# Fitting a helical minibinder to an eL8/eL30-family ribosomal protein

The binder covered two helical stretches of the target and their adjoining loops, a surface with a hydrophobic middle, basic residues on one rim and acidic residues on the other. The target was a ribosomal protein eL8/eL30/eS12/Gadd45 domain-containing protein from the Terrabacteria group, possibly just one domain of it. All structures and binding outcomes here were predicted computationally, and none was measured.

Target sequence: MNNLGLAYRARKLTYGTTNVIKSIRDGSAKLIIIARDASDNTKKKITDKCKYYDIPFKIEFISAEISNAIGKKNIMVVSILDSGFKEMLL

Starting binder, 63 residues: SPTREEVAEQIGIGLNFIREMLRRMRLRRESGTATGRSERDSLNGIRAVLIELTELIDEYLAS

A model of the two together, with the target as the first chain:
């Protein structure tokens, strides 16, 4: 959790379904984190993309925790854009 | 805007990131699993955090 805020500040995190899918497709995504309370549709959509493009993901935290860590509201999914931050968040 | 205490906490988080990354790099070298890519990735993460630590220190001193 502590490193999500740092990743955001360092511009090594993007958030929201549209941006996350873009990062998966263009290869910049290193790890996807999906909130436990994201809808089943959102979880399926994102995990299907991760599996297709061979991007690791985890379903962890709730939306409130992710949102608070990066100073936003209603964030269900984030993409980690740096391998060092990926390692620290695994 | 963050409080002085919140900035100090963020500095600590950044320092811990660097310490842990260096520890993991050492362990990979000792176990023979370090690669050129793993070394570059680790150092790029450390470099990004060093930049943010500089900014956080500036914020603290200005508070």
């Amino acid at each position: 959790m502590n490193n999500l805020g740092l990743a955001y500040r360092a511009r090594k995190l993007t958030y929201g379904t549209t941006n996350v899918i873009k990062s998966i497709r263009d290869g910049s995504a290193k790890l996807i984190i999906i909130a436990r309370d994201a809808s089943d549709n959102t979880k399926k959509k994102i995990t299907d993309k991760c599996k297709y493009y061979d991007i690791p993901f985890k379903i962890e935290f709730i939306s409130a925790e992710i949102s608070n860590a990066i100073g936003k509201k209603n964030i269900m999914v984030v993409s980690i854009l740096d391998s060092g931050f990926k390692e620290m968040l695994l | 805007s963050p409080t002085r205490e919140e900035v100090a906490e963020q500095i600590g988080i950044g320092l811990n990131f660097i310490r842990e990354m260096l520890r993991r790099m050492r362990l990979r070298r000792e176990s023979g699993t370090a690669t050129g890519r793993s070394e570059r990735d680790s150092l790029n993460g450390i470099r990004a955090v060093l930049i943010e630590l500089t900014e956080l220190i500036d914020e603290y001193l200005a508070s």

At the start, binder F17 on helix 1 and V49 on helix 2 both lay against target L6 and F85. Binder R24 and R28 paired with target E87, while binder E52 and E59 paired with target R9. Below, "the parent" means the best design at that point, and every replacement is in the binder.

## The hydrophobic middle and the loop beside it

The binder was first altered by V49M, and its predicted grip on the target loosened. The valine had rested against target L6 and F85, but with methionine the binder could not be placed reliably. A longer, more flexible chain may fit that spot poorly, though there were no new contacts to check. Valine stayed.

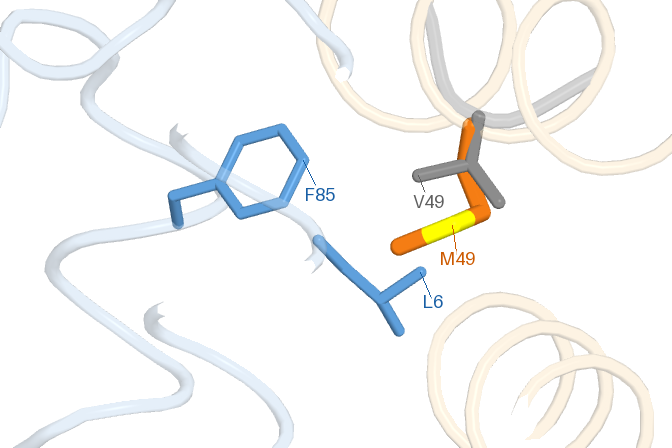
V49M beside target L6 and F85, with the old side chain in gray, the new one in orange and target residues in blue. Only one of the repeated predictions is pictured each time, with dashes for its possible hydrogen bonds; the text follows the consensus of the predictions, so the two can differ.

With F17L, the binder was predicted to bind far less readily. The ring had spanned target L6, G84, F85 and M88, and without it no dependable binding mode emerged. Leucine is also hydrophobic, so the loss suggests that the size or flat face of phenylalanine mattered. The replacement was dropped.

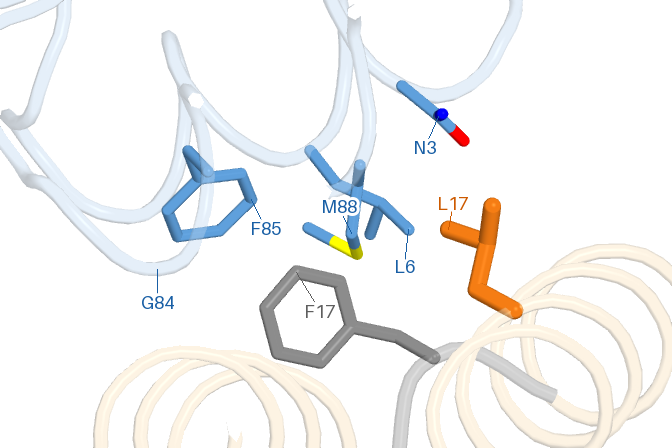
F17L among target N3, L6, G84, F85 and M88.

G45S, on helix 2, made the binder far superior to the parent in predicted binding. Glycine had only grazed target D82, whereas serine hydrogen-bonded to that loop residue and to the backbone of target G84. A small hydroxyl can bridge nearby polar groups without pushing the helix away, which probably explains the gain. This design became the parent.

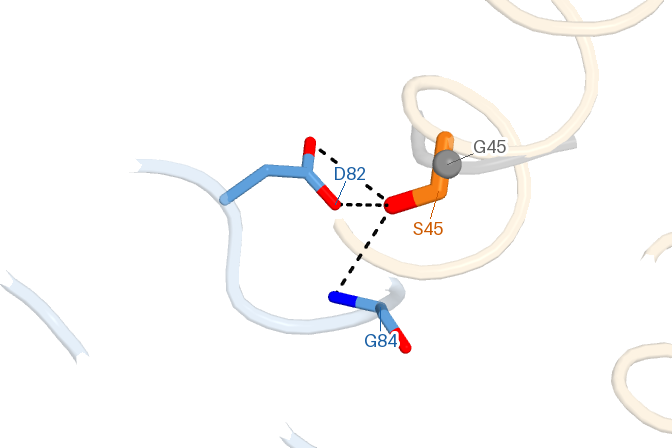
G45S with target D82 and G84.

The next design carried E20D/A48G, and the modelled grip weakened. The shorter acid at binder position 20 still lay against target M88, while position 48 traded a faint touch on target K12 for one on target A10. Binder R24 also lost its hydrogen bond to the backbone of target E87. Both new residues favor helices less than the old ones, so either could have been responsible. Neither was kept.

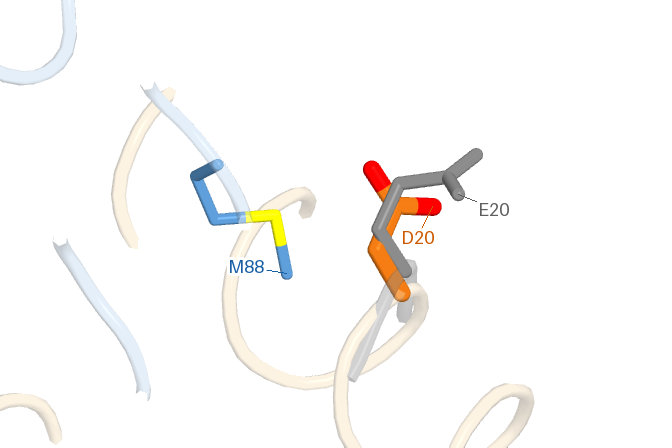
E20D next to target M88.

Given F17R/S42T, the binder was expected to bind much less readily. It moved to a different pose, where R17 lay against target Y52 and hydrogen-bonded to its backbone. Binder position 42 lost its light touch on target E87. Putting a charge into the hydrophobic middle seems the likelier cause, although S42T was never tried alone. The parent stood.

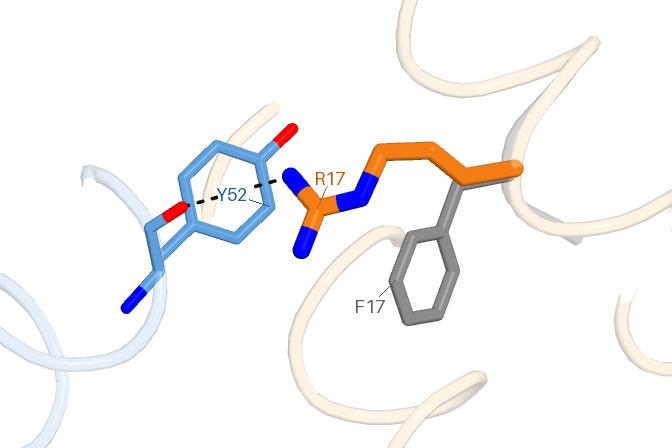
F17R near target Y52, with the old binder laid onto the new pose.

In computed binding, F17Y/D41S left the binder inferior to the parent. Tyrosine kept target G84, F85 and M88 and added a hydrogen bond to target D82, but gave up target L6. Binder S41 lost the aspartate's faint contact with target S83. Binder I13 gained target N3 and L6, while binder E20 and M21 came away from target M88. The added hydroxyl may have shifted helix 1, though the two replacements were not separated. Both were discarded.

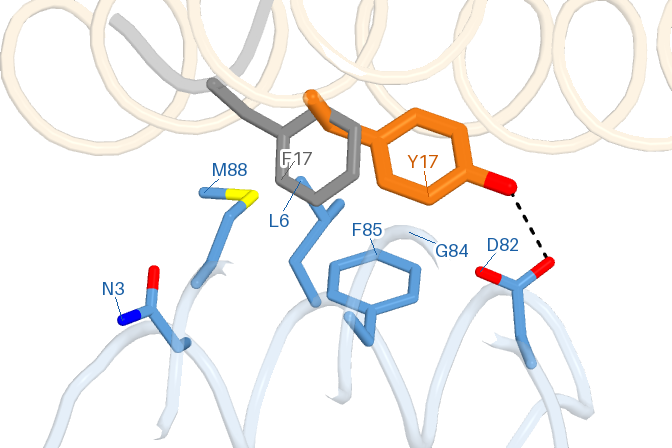
F17Y among target N3, L6, D82, G84, F85 and M88.

## The acidic rim and the binder's nearby surface

The parent was altered by M21R, which greatly loosened its predicted hold. Methionine had lain across target G84, E87 and M88. The binder now adopted another pose, in which arginine had no lasting contact. In this parent, the interface apparently could not absorb the exchange of a nonpolar side chain for a charged one, and methionine was retained.

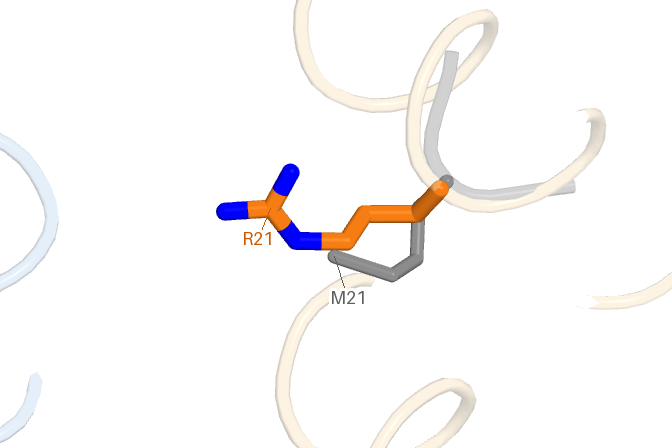
M21R with the old binder laid onto the new pose and no target residue close enough to draw.

With S38T, the binder was predicted to bind about as before. Neither serine nor threonine at this helix 2 position made steady contact with the target, so the extra methyl group presumably had nothing to engage. The parent was unchanged.

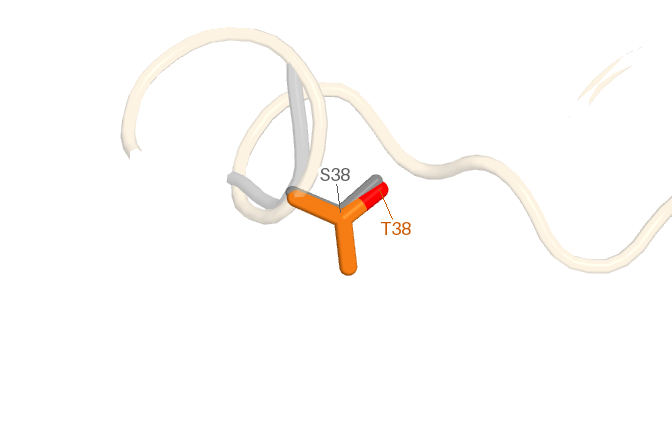
S38T, with no target residue near enough to show.

E20T/M21S made the binder far inferior to the parent in modelled binding. Binder E20 had leaned on target M88, and M21 on target G84, E87 and M88, but neither smaller residue held a contact. Binder F17 lost target L6, and binder R24 and R28 lost a hydrogen bond and a salt bridge to target E87. New contacts from binder E9 and I13 with the target's first helix did not compensate. The short polar pair probably left too little surface against target M88, and it was set aside.

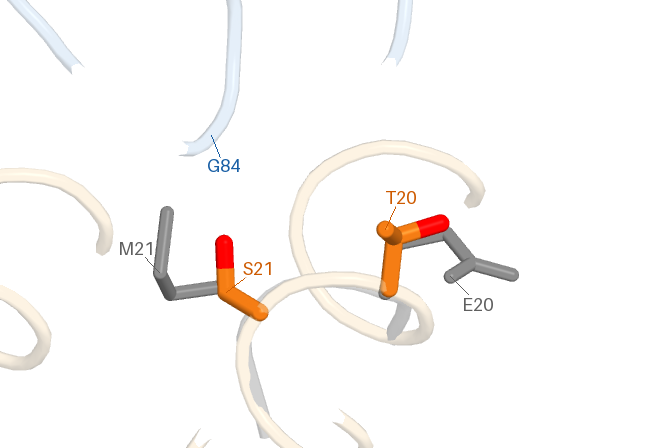
M21S and E20T with target G84, the old binder laid onto the new pose.

## The basic rim and the binder's N-terminal end

The replacements E9N/E55D left the computed grip much as it was. Binder position 9 had no steady partner before or after, and either acid at position 55 only brushed target R9. With so little contact at stake, an even result made sense. Neither was carried forward.

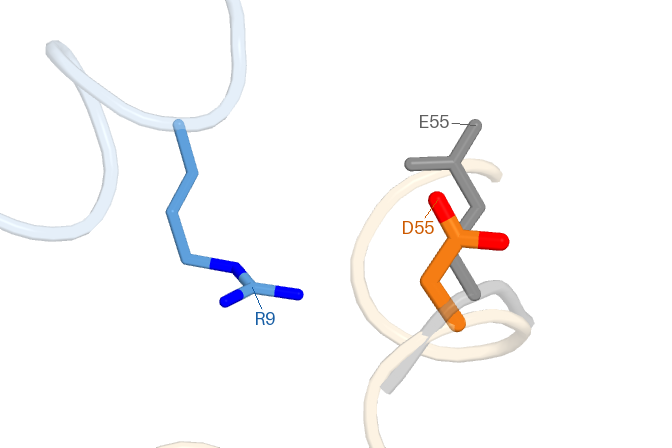
E55D near target R9.

Carrying Q10K/R28K, the binder was expected to bind about as readily as the parent. Glutamine had skimmed target N2, G5 and L6, whereas K10 lay against target R9. Binder K28 preserved the salt bridge to target E87, suggesting that either positive side chain could serve. Among other shifts, binder E55 gained a salt bridge to target R11 and binder E59 lost its bridge to target R9. Gains and losses seemingly cancelled, and the parent stayed.

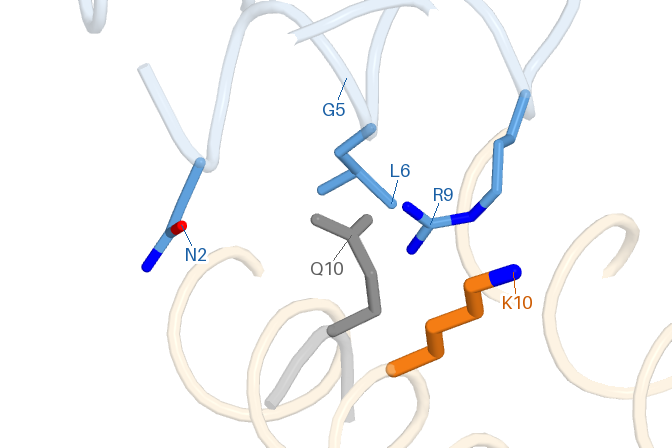
Q10K with target N2, G5, L6 and R9.

For predicted binding, D41L/E52D put the binder below the parent. Leucine at position 41 grazed target S83, just as aspartate had. Binder D52 kept the salt bridge to target R9 but no longer reached target A10. Binder E59 lost its bridge to target R9, despite gains at binder I13 and E55. Shorter reach at position 52 is a plausible cause, but the leucine cannot be excluded. The pair was dropped.

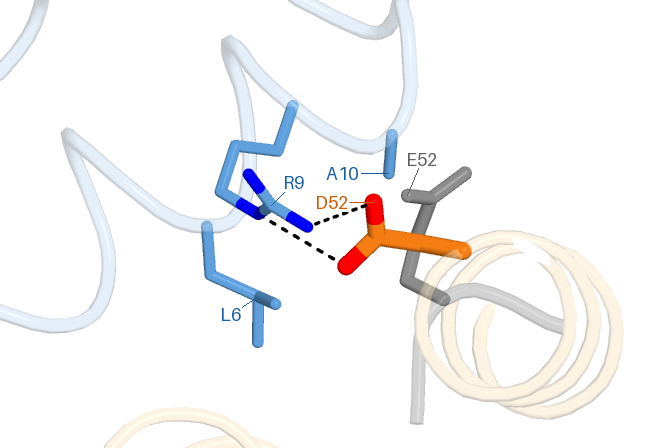
E52D beside target L6, R9 and A10.

The binder was next altered by V7I, and its modelled grip stayed about the same. This position, early in helix 1, made no steady target contact with either branched side chain, so the added bulk probably lay outside the interface. Valine was kept.

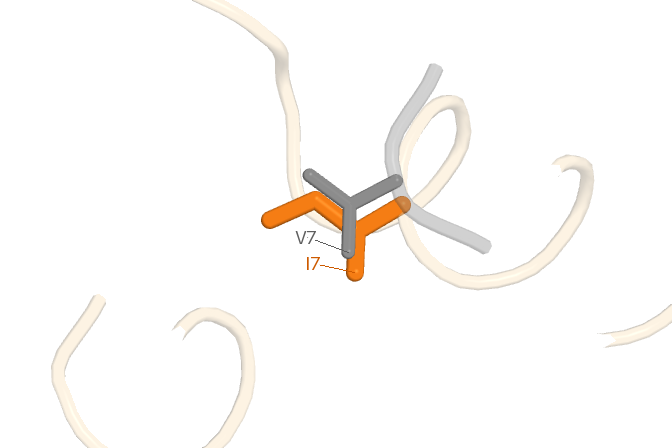
V7I, with no target residue within drawing range.

With A48S, the binder was predicted to bind much as before. Alanine and serine both made only glancing contact with target K12, and the new hydroxyl found no hydrogen bond to the target. The parent again stood.

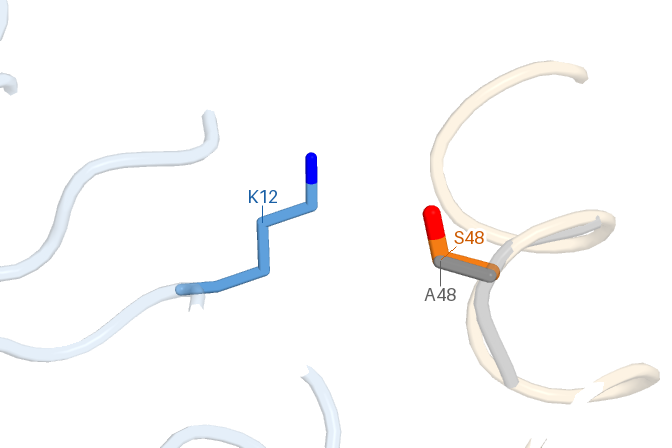
A48S next to target K12.

## The surface around target G84 and F85

S45N left the binder far inferior to the parent in computed binding. Serine had bonded to target D82 and the backbone of target G84, whereas the asparagine design had no trustworthy placement. Asparagine can also form hydrogen bonds, so size and geometry were the likely problem. Taken with glycine, this suggests a site that needs a polar group on a very short side chain. Serine remained.

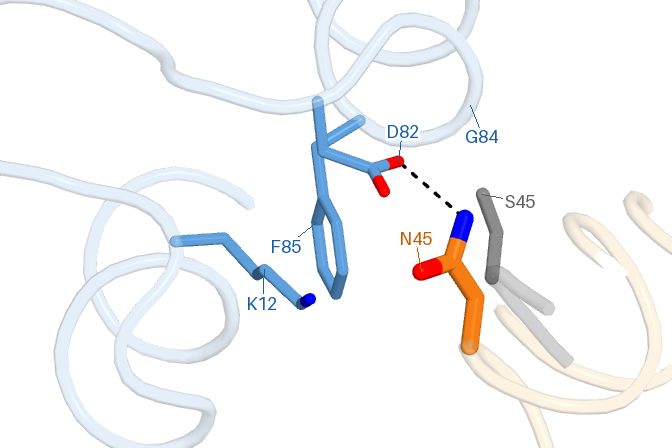
S45N among target K12, D82, G84 and F85.

The replacement F17Q sharply loosened the predicted grip. Where phenylalanine had covered target L6, G84, F85 and M88, glutamine gave no reliable complex. A flexible polar amide is presumably a poor substitute for a ring on this largely nonpolar patch. Phenylalanine stayed.

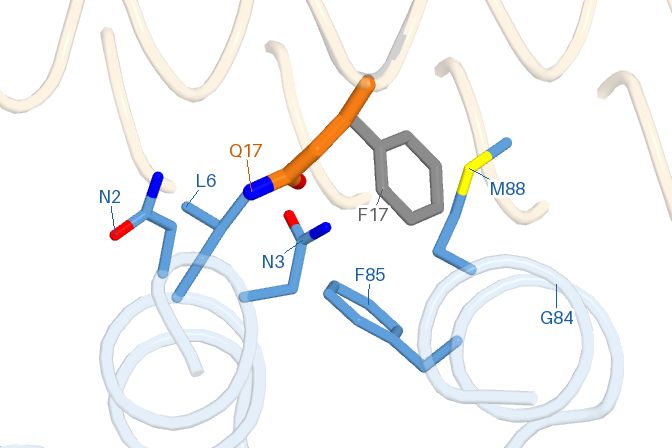
F17Q laid onto the earlier design's pose, with target N2, N3, L6, G84, F85 and M88.

## The flanks at target R9 and E87

Given E52Y/L56E, the binder was predicted to bind more readily. Binder Y52 gave up the salt bridge to target R9 but still lay against target R9 and A10, and now reached target L6. Binder E56 lost the contact that leucine had made with target R9. Elsewhere, binder Q10, I13 and A48 settled against target R9, L6 and K12 respectively, while binder E59 lost its salt bridge and R24 its backbone hydrogen bond. Broader packing may have outweighed the lost polar contacts, though neither replacement was tested alone. This design became the parent.

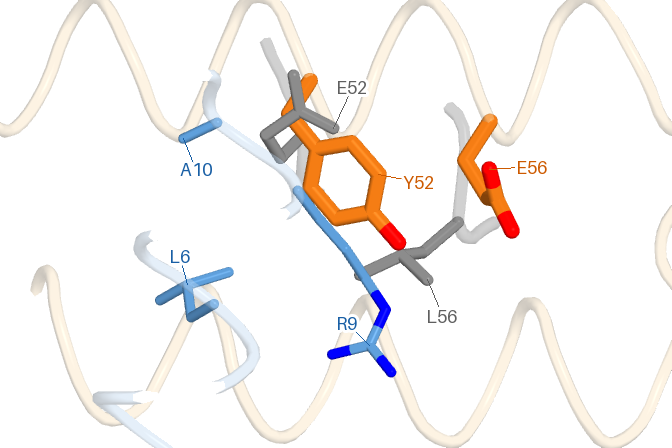
E52Y and L56E with target L6, R9 and A10.

In modelled binding, E20R/R24F made the binder inferior to the new parent. Binder R20 still rested on target M88, and F24 lay against target E87 and M88, but the ring could not replace arginine's salt bridge. Binder F17 also slipped off target G84. The lost charge pair may explain the decline, although the charge reversal at position 20 could have contributed. Neither was kept.

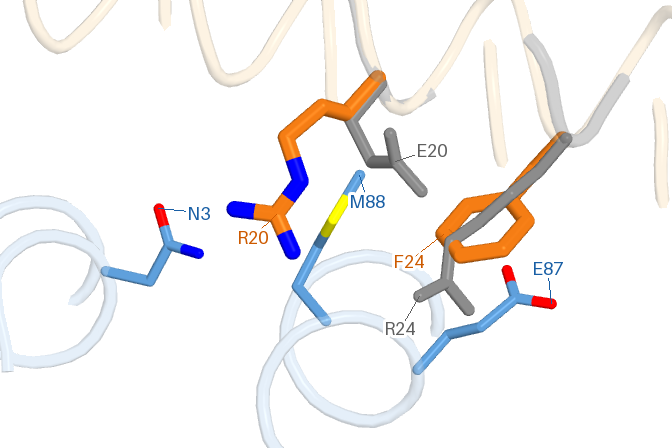
R24F and E20R with target N3, E87 and M88.

The binder was altered by M21R again, now on the parent carrying E52Y/L56E, and its predicted grip stayed about level. Arginine kept methionine's contacts with target G84 and M88 and added a salt bridge to target E87. Binder R24 exchanged its own bridge to that residue for a backbone hydrogen bond and left target M88, while binder F17 lost target G84. One bridge thus seems to have replaced another. Perhaps the revised helix 2 held the pose that this replacement had earlier upset. Methionine was retained.

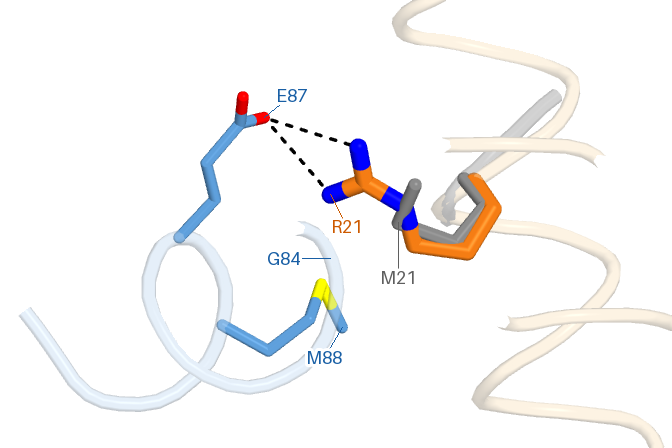
M21R beside target G84, E87 and M88.

## The whole interface

The best design overall carried G45S/E52Y/L56E. It had a confidently modelled interface and was predicted to bind far better than the starting binder.

Final sequence: SPTREEVAEQIGIGLNFIREMLRRMRLRRESGTATGRSERDSLNSIRAVLIYLTEEIDEYLAS

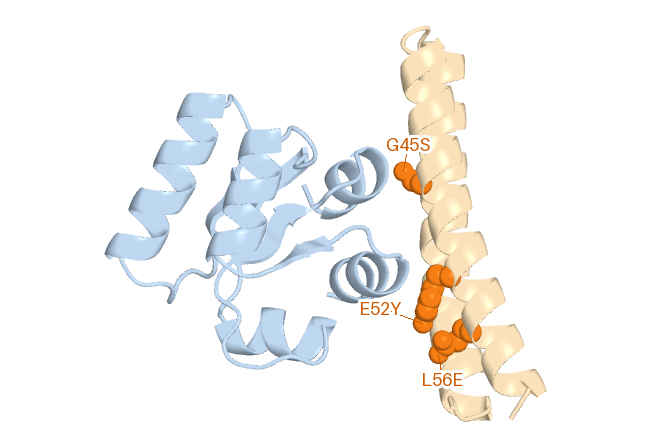
The final complex, with the target in pale blue, the binder in pale orange and side chains that differ from the start as orange spheres.

In the middle of the interface, the predictions favored phenylalanine at binder position 17, covering target L6, G84, F85 and M88, with valine preferred to methionine at position 49. Every design that replaced F17 fared worse. At binder position 45 they strongly favored serine, whose hydroxyl linked target D82 and the G84 backbone, over both glycine and asparagine.

On the basic rim they favored tyrosine at binder position 52, spread across target L6, R9 and A10, though it was only seen together with L56E. On the acidic rim they favored long side chains at binder positions 20 and 21 against target M88, and positive ones at 24 and 28 facing target E87. The replacements tried at binder positions 7, 9, 10, 38 and 55 made little difference.

The predictions argued against losing the ring at binder position 17, enlarging serine 45 or shortening positions 20 and 21 together. Arginine at position 21 called for caution, since it was very costly in one parent and tolerated in another.